Client: The target is antibiotic biosynthesis monooxygenase from Rhodobacterales: MQLLIQNTTNDPEAWKNVFETDREAQAAAGLSLLQMWHAEGDPNAIWLLFEVSDRDRAQAWVDSPQSALHATRAGIIDSAVHFLQIA

The starting nanobody, numbered sequentially along its chain, is: EVQLVESGGGLVQPGGSLRLSCAASGRTDSIYFMAWYRQAPGKGRELVAGIDSGGSTIYADSVKGRFTISRDNAKNTLYLQMNSLRPEDTAVYYCVAATKDIDPRNPGSSRISYYWGQGTLVTVSS

Here is the predicted structure of the unmutated complex.
């Protein structure tokens, strides 16, 4: 199972710094970062792909107060979140 | 859409108390998390306290035992009770709310949005 997230940030430099502080919490939630991109010509639109080892812990991480706090520190104004299976 | 309006800031002596309020309006039923942040002059924004829809709370270490976050669901209002105030608590305090919208046809998909109030100034000075 995989988790695809698209973040819109108003401060991509803050996003960079904050993202590294979240890696321990990601690992504890069974998330492994597979890829990170920004949209062509737009550093404010960031895409993340994770391998998901535990669907319930990944959902708890998405919903957690800690993830909400990291998102606000990262300047994220919204996120699109998709849990995906191989078709 | 969610609108947040803070109030209750002001000037207070060290050791004093203030109660901040944040009135939420709009799509308040989709709010799953609310928090207070603060920003002191010349510093970055920092978490003060947060509360989820189930009532679970978190606090910054610097305010534990002095500040209490609470929410009145009937009034859609978030509170921060600040006791034993210190000069280093001087900051603009911001209310933040996070909403989650789950796609009813695809529950593995959701959209999370963050809303900020205008801020209220707290000054702790002799």
């Amino acid at each position: 199972m995989q988790l695809l997230i698209q973040n819109t940030t108003n401060d991509p430099e803050a996003w960079k710094n904050v993202f590294e502080t979240d890696r321990e919490a990601q690992a504890a939630a069974g998330l492994s970062l597979l890829q990170m991109w920004h949209a062509e010509g737009d550093p404010n639109a960031i895409w993340l792909l994770f391998e998901v080892s535990d669907r319930d812990r990944a959902q708890a991480w998405v919903d957690s107060p800690q993830s909400a706090l990291h998102a606000t520190r990262a300047g994220i104004i919204d996120s699109a979140v998709h849990f995906l299976q191989i078709a | 859409e969610v609108q947040l309006v803070e109030s209750g800031g002001g000037l207070v002596q060290p050791g004093g108390s203030l109660r901040l309020s944040c009135a939420a309006s709009g799509r308040t039923d989709s709010i799953y998390f609310m928090a207070w942040y603060r920003q002191a002059p010349g510093k970055g924004r920092e978490l003060v306290a947060g509360i989820d829809s189930g009532g679970s709370t978190i606090y910054a270490d610097s305010v534990k035992g002095r500040f209490t976050i609470s929410r009145d669901n009937a009034k859609n209002t978030l509170y921060l009770q600040m006791n034993s105030l210190r000069p280093e608590d001087t900051a603009v305090y911001y209310c933040v709310a996070a909403t989650k919208d789950i796609d009813p046809r695809n529950p593995g998909s959701s959209r999370i949005s963050y809303y900020w109030g205008q801020g209220t100034l707290v000054t702790v000075s002799s």

Consultant: All structures and binding effects here are predicted by computation, not measured in a laboratory.

Client: What happens with G to W at position 108 and Y to N at position 114 of the binder?

Consultant: These CDR3 residues form backbone hydrogen bonds with target F83 and I77, respectively, and Y114 rests against target A68, A71, I76 and I77. The variant is predicted to weaken binding. Both bonds survive, but N114 trades the packing for a hydrogen bond to target I76's backbone. Either replacement could be responsible.

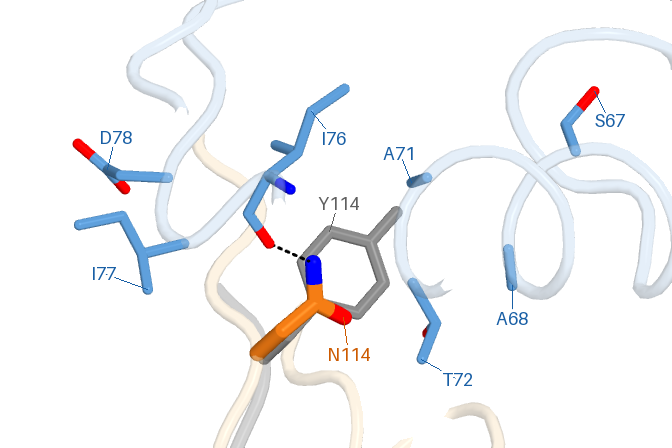
Y to N at position 114 near target A68, A71, I76 and I77, with the old side chain gray, the new orange and the target blue. Only one of the repeated predictions is pictured each time, with dashes for its possible hydrogen bonds; some don't hold up in repeat predictions, and the text doesn't count them.

Client: And I to L at position 58 with S to Q at position 110?

Consultant: I58 touches target L69, while S110 pairs backbones with target V81. Predicted binding is essentially unchanged. L58 adds contact with target P65 and Q110 hydrogen-bonds to target Q59, apparently without net benefit.

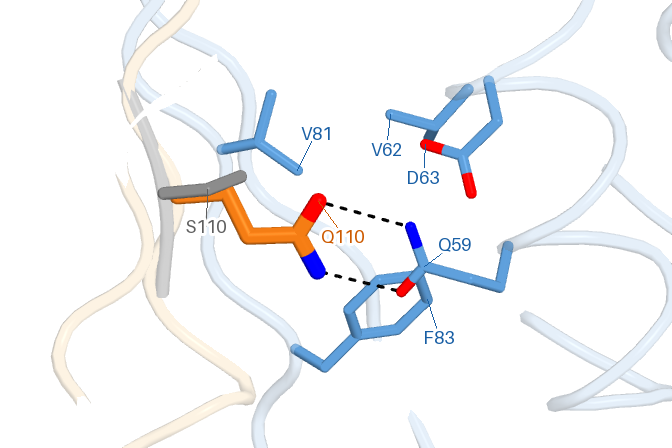
S to Q at position 110, near target Q59 and V81.

Client: What about G to I at position 108?

Consultant: Glycine makes the backbone bond to target F83. The modelled interaction gets weaker. Isoleucine loses that bond and only grazes target V81 and F83, perhaps because its branched side chain restricts the loop.

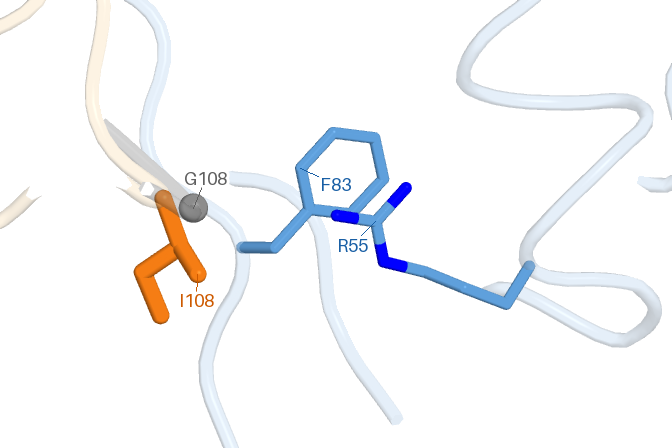
G to I at position 108, near target R55 and F83.

Client: How do Y to P at position 32 and I to R at position 112 fare?

Consultant: Y32 leans on target D63, and I112 pairs backbones with target S79. Modelled binding stays about level. P32 loses steady contact, while R112 keeps the pairing and adds a salt bridge to target D63, so the effects may cancel.

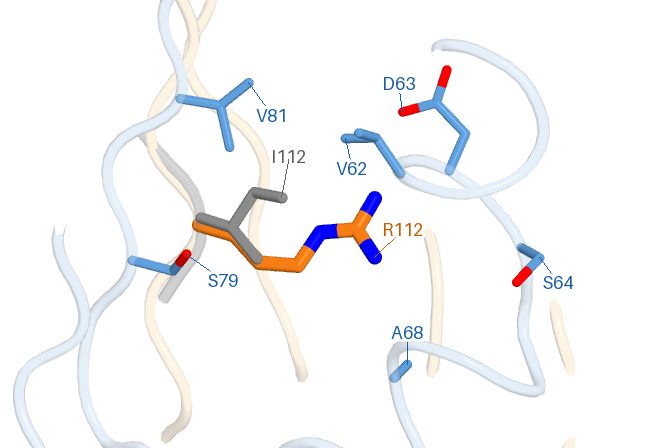
I to R at position 112, near target D63 and S79.

Client: And S to P at position 109?

Consultant: Serine hydrogen-bonds to target H82. The predicted loss is large. That bond disappears, as does the one between binder G108 and target F83. Proline has no hydrogen-bond donor and constrains the backbone, which probably disrupts pairing with the target's strand.

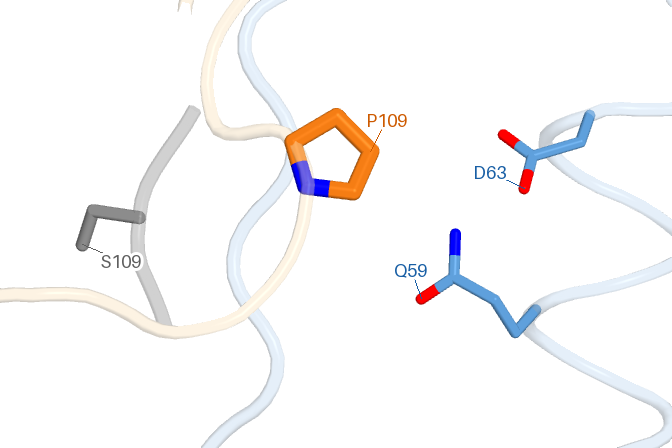
S to P at position 109 near target Q59 and D63, with the old binder overlaid on the new pose.

Client: What does S to F at position 110 do?

Consultant: S110 bonds to target V81 through its backbone. There is no clear predicted change. Phenylalanine keeps the bond and adds hydrophobic contact with target V62 and V81, suggesting that the backbone matters more than the side chain here.

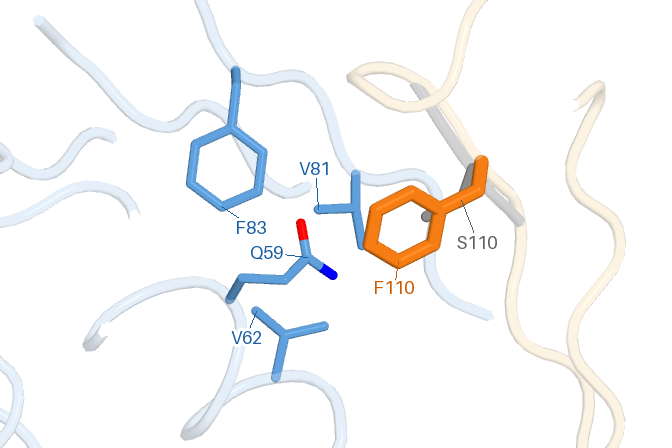
S to F at position 110, near target V62 and V81.

Client: Suppose G to I at position 108 comes with S to T at position 113?

Consultant: G108 bonds to target F83, while S113 only brushes target I77 and D78. This is a predicted loss. T113 settles against target D78, but I108 again loses its backbone bond, the likelier cause. The starting sequence remains the working design.

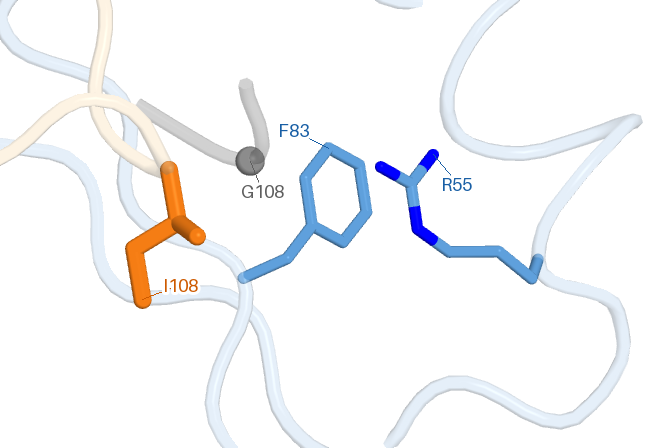
G to I at position 108, beside target R55 and F83.

Client: What about K to Y at position 100?

Consultant: This CDR3 lysine forms a salt bridge with target D63. The replacement is predicted to strengthen binding and enters the working design. Tyrosine lies against target D63 and hydrogen-bonds to target Q59, while binder I112 gains contact with target V62. A broad ring with a polar tip seems to suit this helix better than a flexible charge.

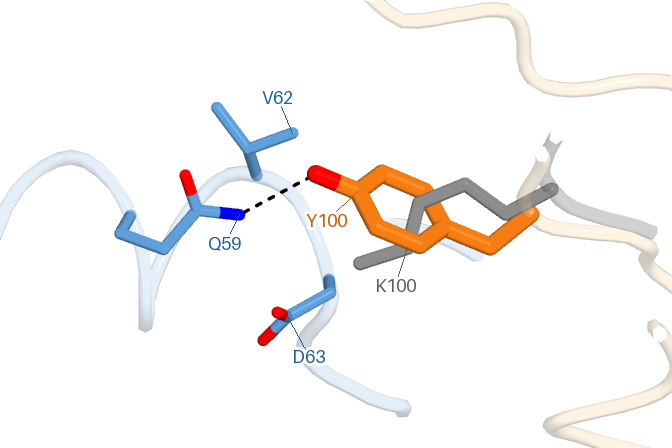
K to Y at position 100, near target Q59, V62 and D63.

Client: And G to H at position 108?

Consultant: Glycine still pairs with target F83. Modelled binding weakens. Histidine preserves that backbone bond, so the contacts do not explain the loss.

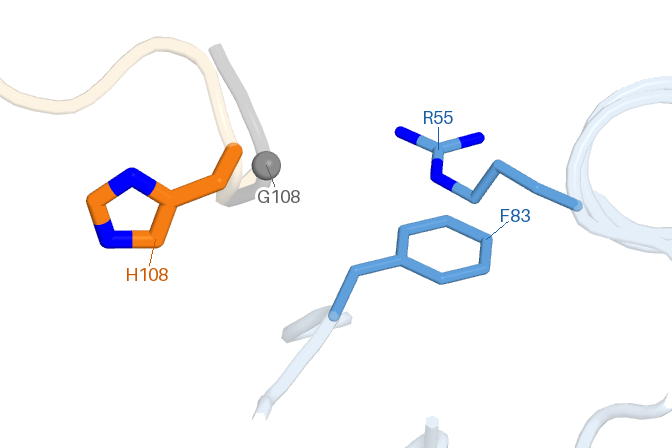
G to H at position 108, near target R55 and F83.

Client: How about G to F at position 108?

Consultant: Starting from the same bond to target F83, this too gives a predicted loss. The bond again survives. Possibly the loop needs a backbone shape that glycine adopts most easily.

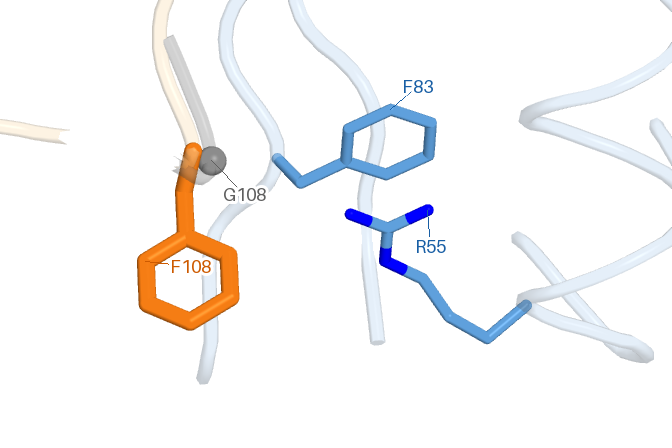
G to F at position 108, near target R55 and F83.

Client: What comes of D to Y at position 52 with G to N at position 108?

Consultant: D52, in CDR2, touches target P65, and G108 pairs with target F83. The modelled interaction gets much weaker. Both contacts persist and Y52 hydrogen-bonds to target D63's backbone, but binder F33 and I112 lose contact with target L69 and V62, respectively. Losing glycine probably contributes, though the two effects cannot be separated.

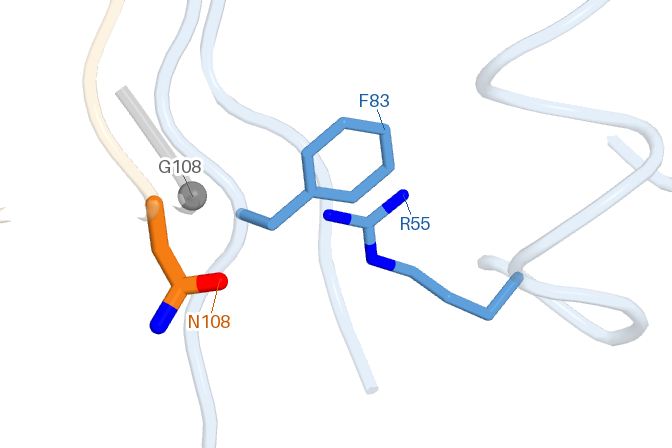
G to N at position 108, near target R55 and F83.

Client: And Y to I at position 114?

Consultant: Tyrosine now covers target A68, A71, T72, I76 and I77. The predicted gain is large, and I114 joins the working design. It retains contact with target T72, I76 and I77, including the backbone bond. Binder Y32 reaches target A68, binder Y37 bonds to target R73's backbone, and binder V96 meets target T72, although binder I112 and W116 lose some packing. The smaller hydrophobic side chain may let its neighbours settle closer to the helix.

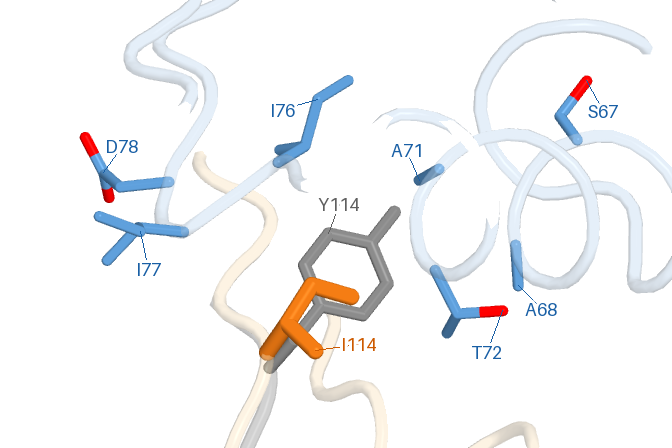
Y to I at position 114, near target A68, T72, I76 and I77.

Client: What about Y to F at position 32 with Y to L at position 100?

Consultant: Y32 touches target D63 and A68; Y100 touches target V62 and D63 and bonds to target Q59. The pair is predicted to weaken binding greatly. F32 keeps its contacts, but L100 only skims target D63, and binder Y37 and V96 lose their recent gains. That points toward position 100 without isolating it.

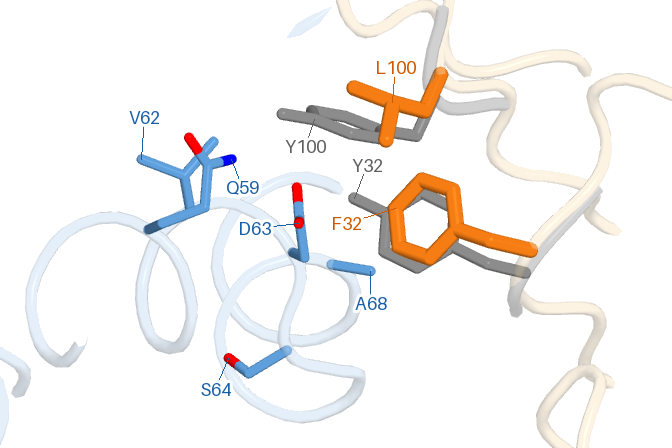
Y to F at position 32 and Y to L at position 100, near target Q59, D63 and A68.

Client: And Y to P at position 32 alone?

Consultant: The CDR1 ring rests on target D63 and A68. Predicted binding falls sharply. Proline makes no lasting contact, so the missing ring likely matters. Earlier, binder R112 may have compensated, or Y32 may have contributed less before reaching target A68.

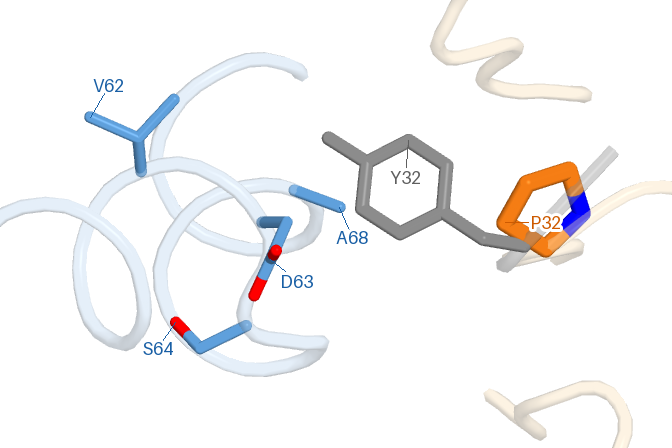
Y to P at position 32, near target D63 and A68.

Client: How do S to T at position 56 and I to Y at position 114 fare?

Consultant: S56 has no stable contact, while I114 touches target T72, I76 and I77. A large predicted loss follows. T56 stays unengaged. Tyrosine regains target A68 and A71, but binder V96 and Y100 lose target T72 and V62, respectively. This reverses the earlier gain, probably because the ring displaces its neighbours.

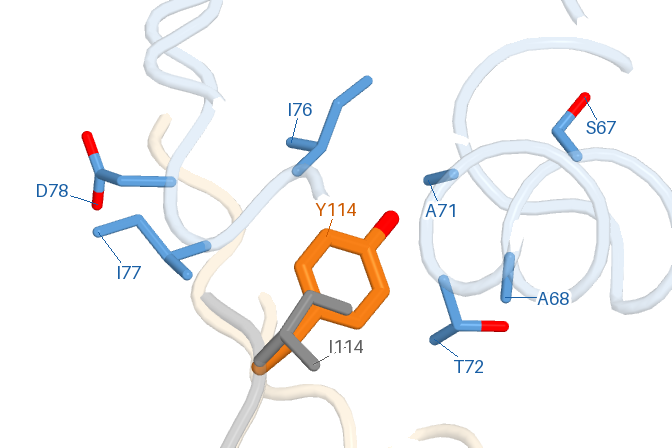
I to Y at position 114, near target A68, A71, T72 and I76.

Client: And F to I at position 33 with I to F at position 114?

Consultant: F33 lies against target A68 and L69, and I114 against target T72, I76 and I77. The modelled interaction becomes far weaker. I33 touches only target P65, F114 sits much as tyrosine does, and binder Y32, V96 and Y100 lose contacts. A ring at 114 again looks too bulky, though shrinking F33 may also hurt.

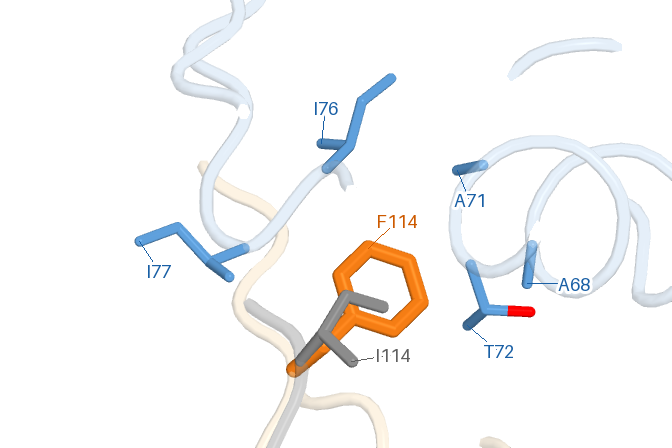
I to F at position 114, near target A68, A71, T72 and I76.

Client: What about D to G at position 52 with I to W at position 58?

Consultant: D52 touches target P65, and I58 now scarcely reaches target L69. This variant is predicted to strengthen binding and becomes the working design. G52 nearly loses contact, but W58 spreads over target P65, Q66 and L69. Binder Y32 gains target S64 and P65, and binder F33 gains target T72. Glycine may make room for the broad ring, but neither replacement can be credited alone.

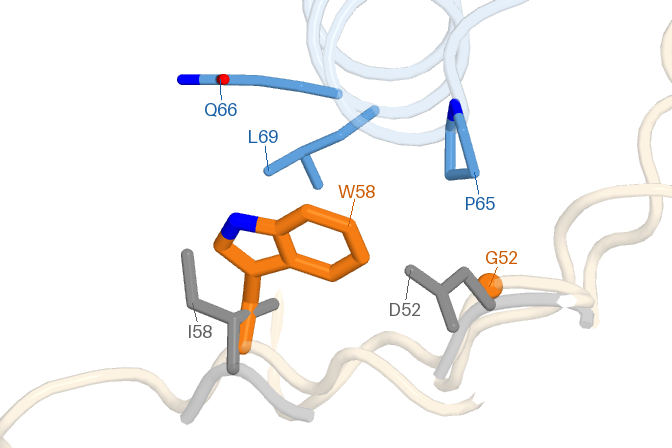
I to W at position 58 and D to G at position 52, near target P65, Q66 and L69.

Client: Which design is best overall?

Consultant: The one carrying G52, W58, Y100 and I114, with a large predicted gain over the start: EVQLVESGGGLVQPGGSLRLSCAASGRTDSIYFMAWYRQAPGKGRELVAGIGSGGSTWYADSVKGRFTISRDNAKNTLYLQMNSLRPEDTAVYYCVAATYDIDPRNPGSSRISIYWGQGTLVTVSS

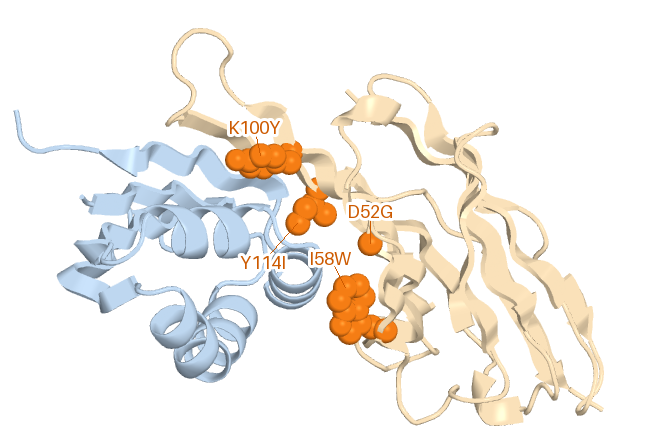
The final complex, with the target pale blue, the binder pale orange and side chains that differ from the start as orange spheres.

Client: So what does this target want from a binder?

Consultant: The predictions favor a CDR3 that pairs with the target's strand, joining the backbones of binder 108, 110, 112 and 114 to target F83, V81, S79 and I77. Binder S109 adds a hydrogen bond to target H82, and binder R111 a salt bridge to target D78. Position 110 appears tolerant, while 114 does best with compact, hydrophobic isoleucine.

Across the target's helical surface, from Q59 to R73, they favor aromatic binder residues: Y32, F33, framework Y37, W58 paired with G52, and Y100 with its hydrogen-bonding tip. They argue against replacing glycine at 108, proline at 32 or 109, and a bulky ring at 114.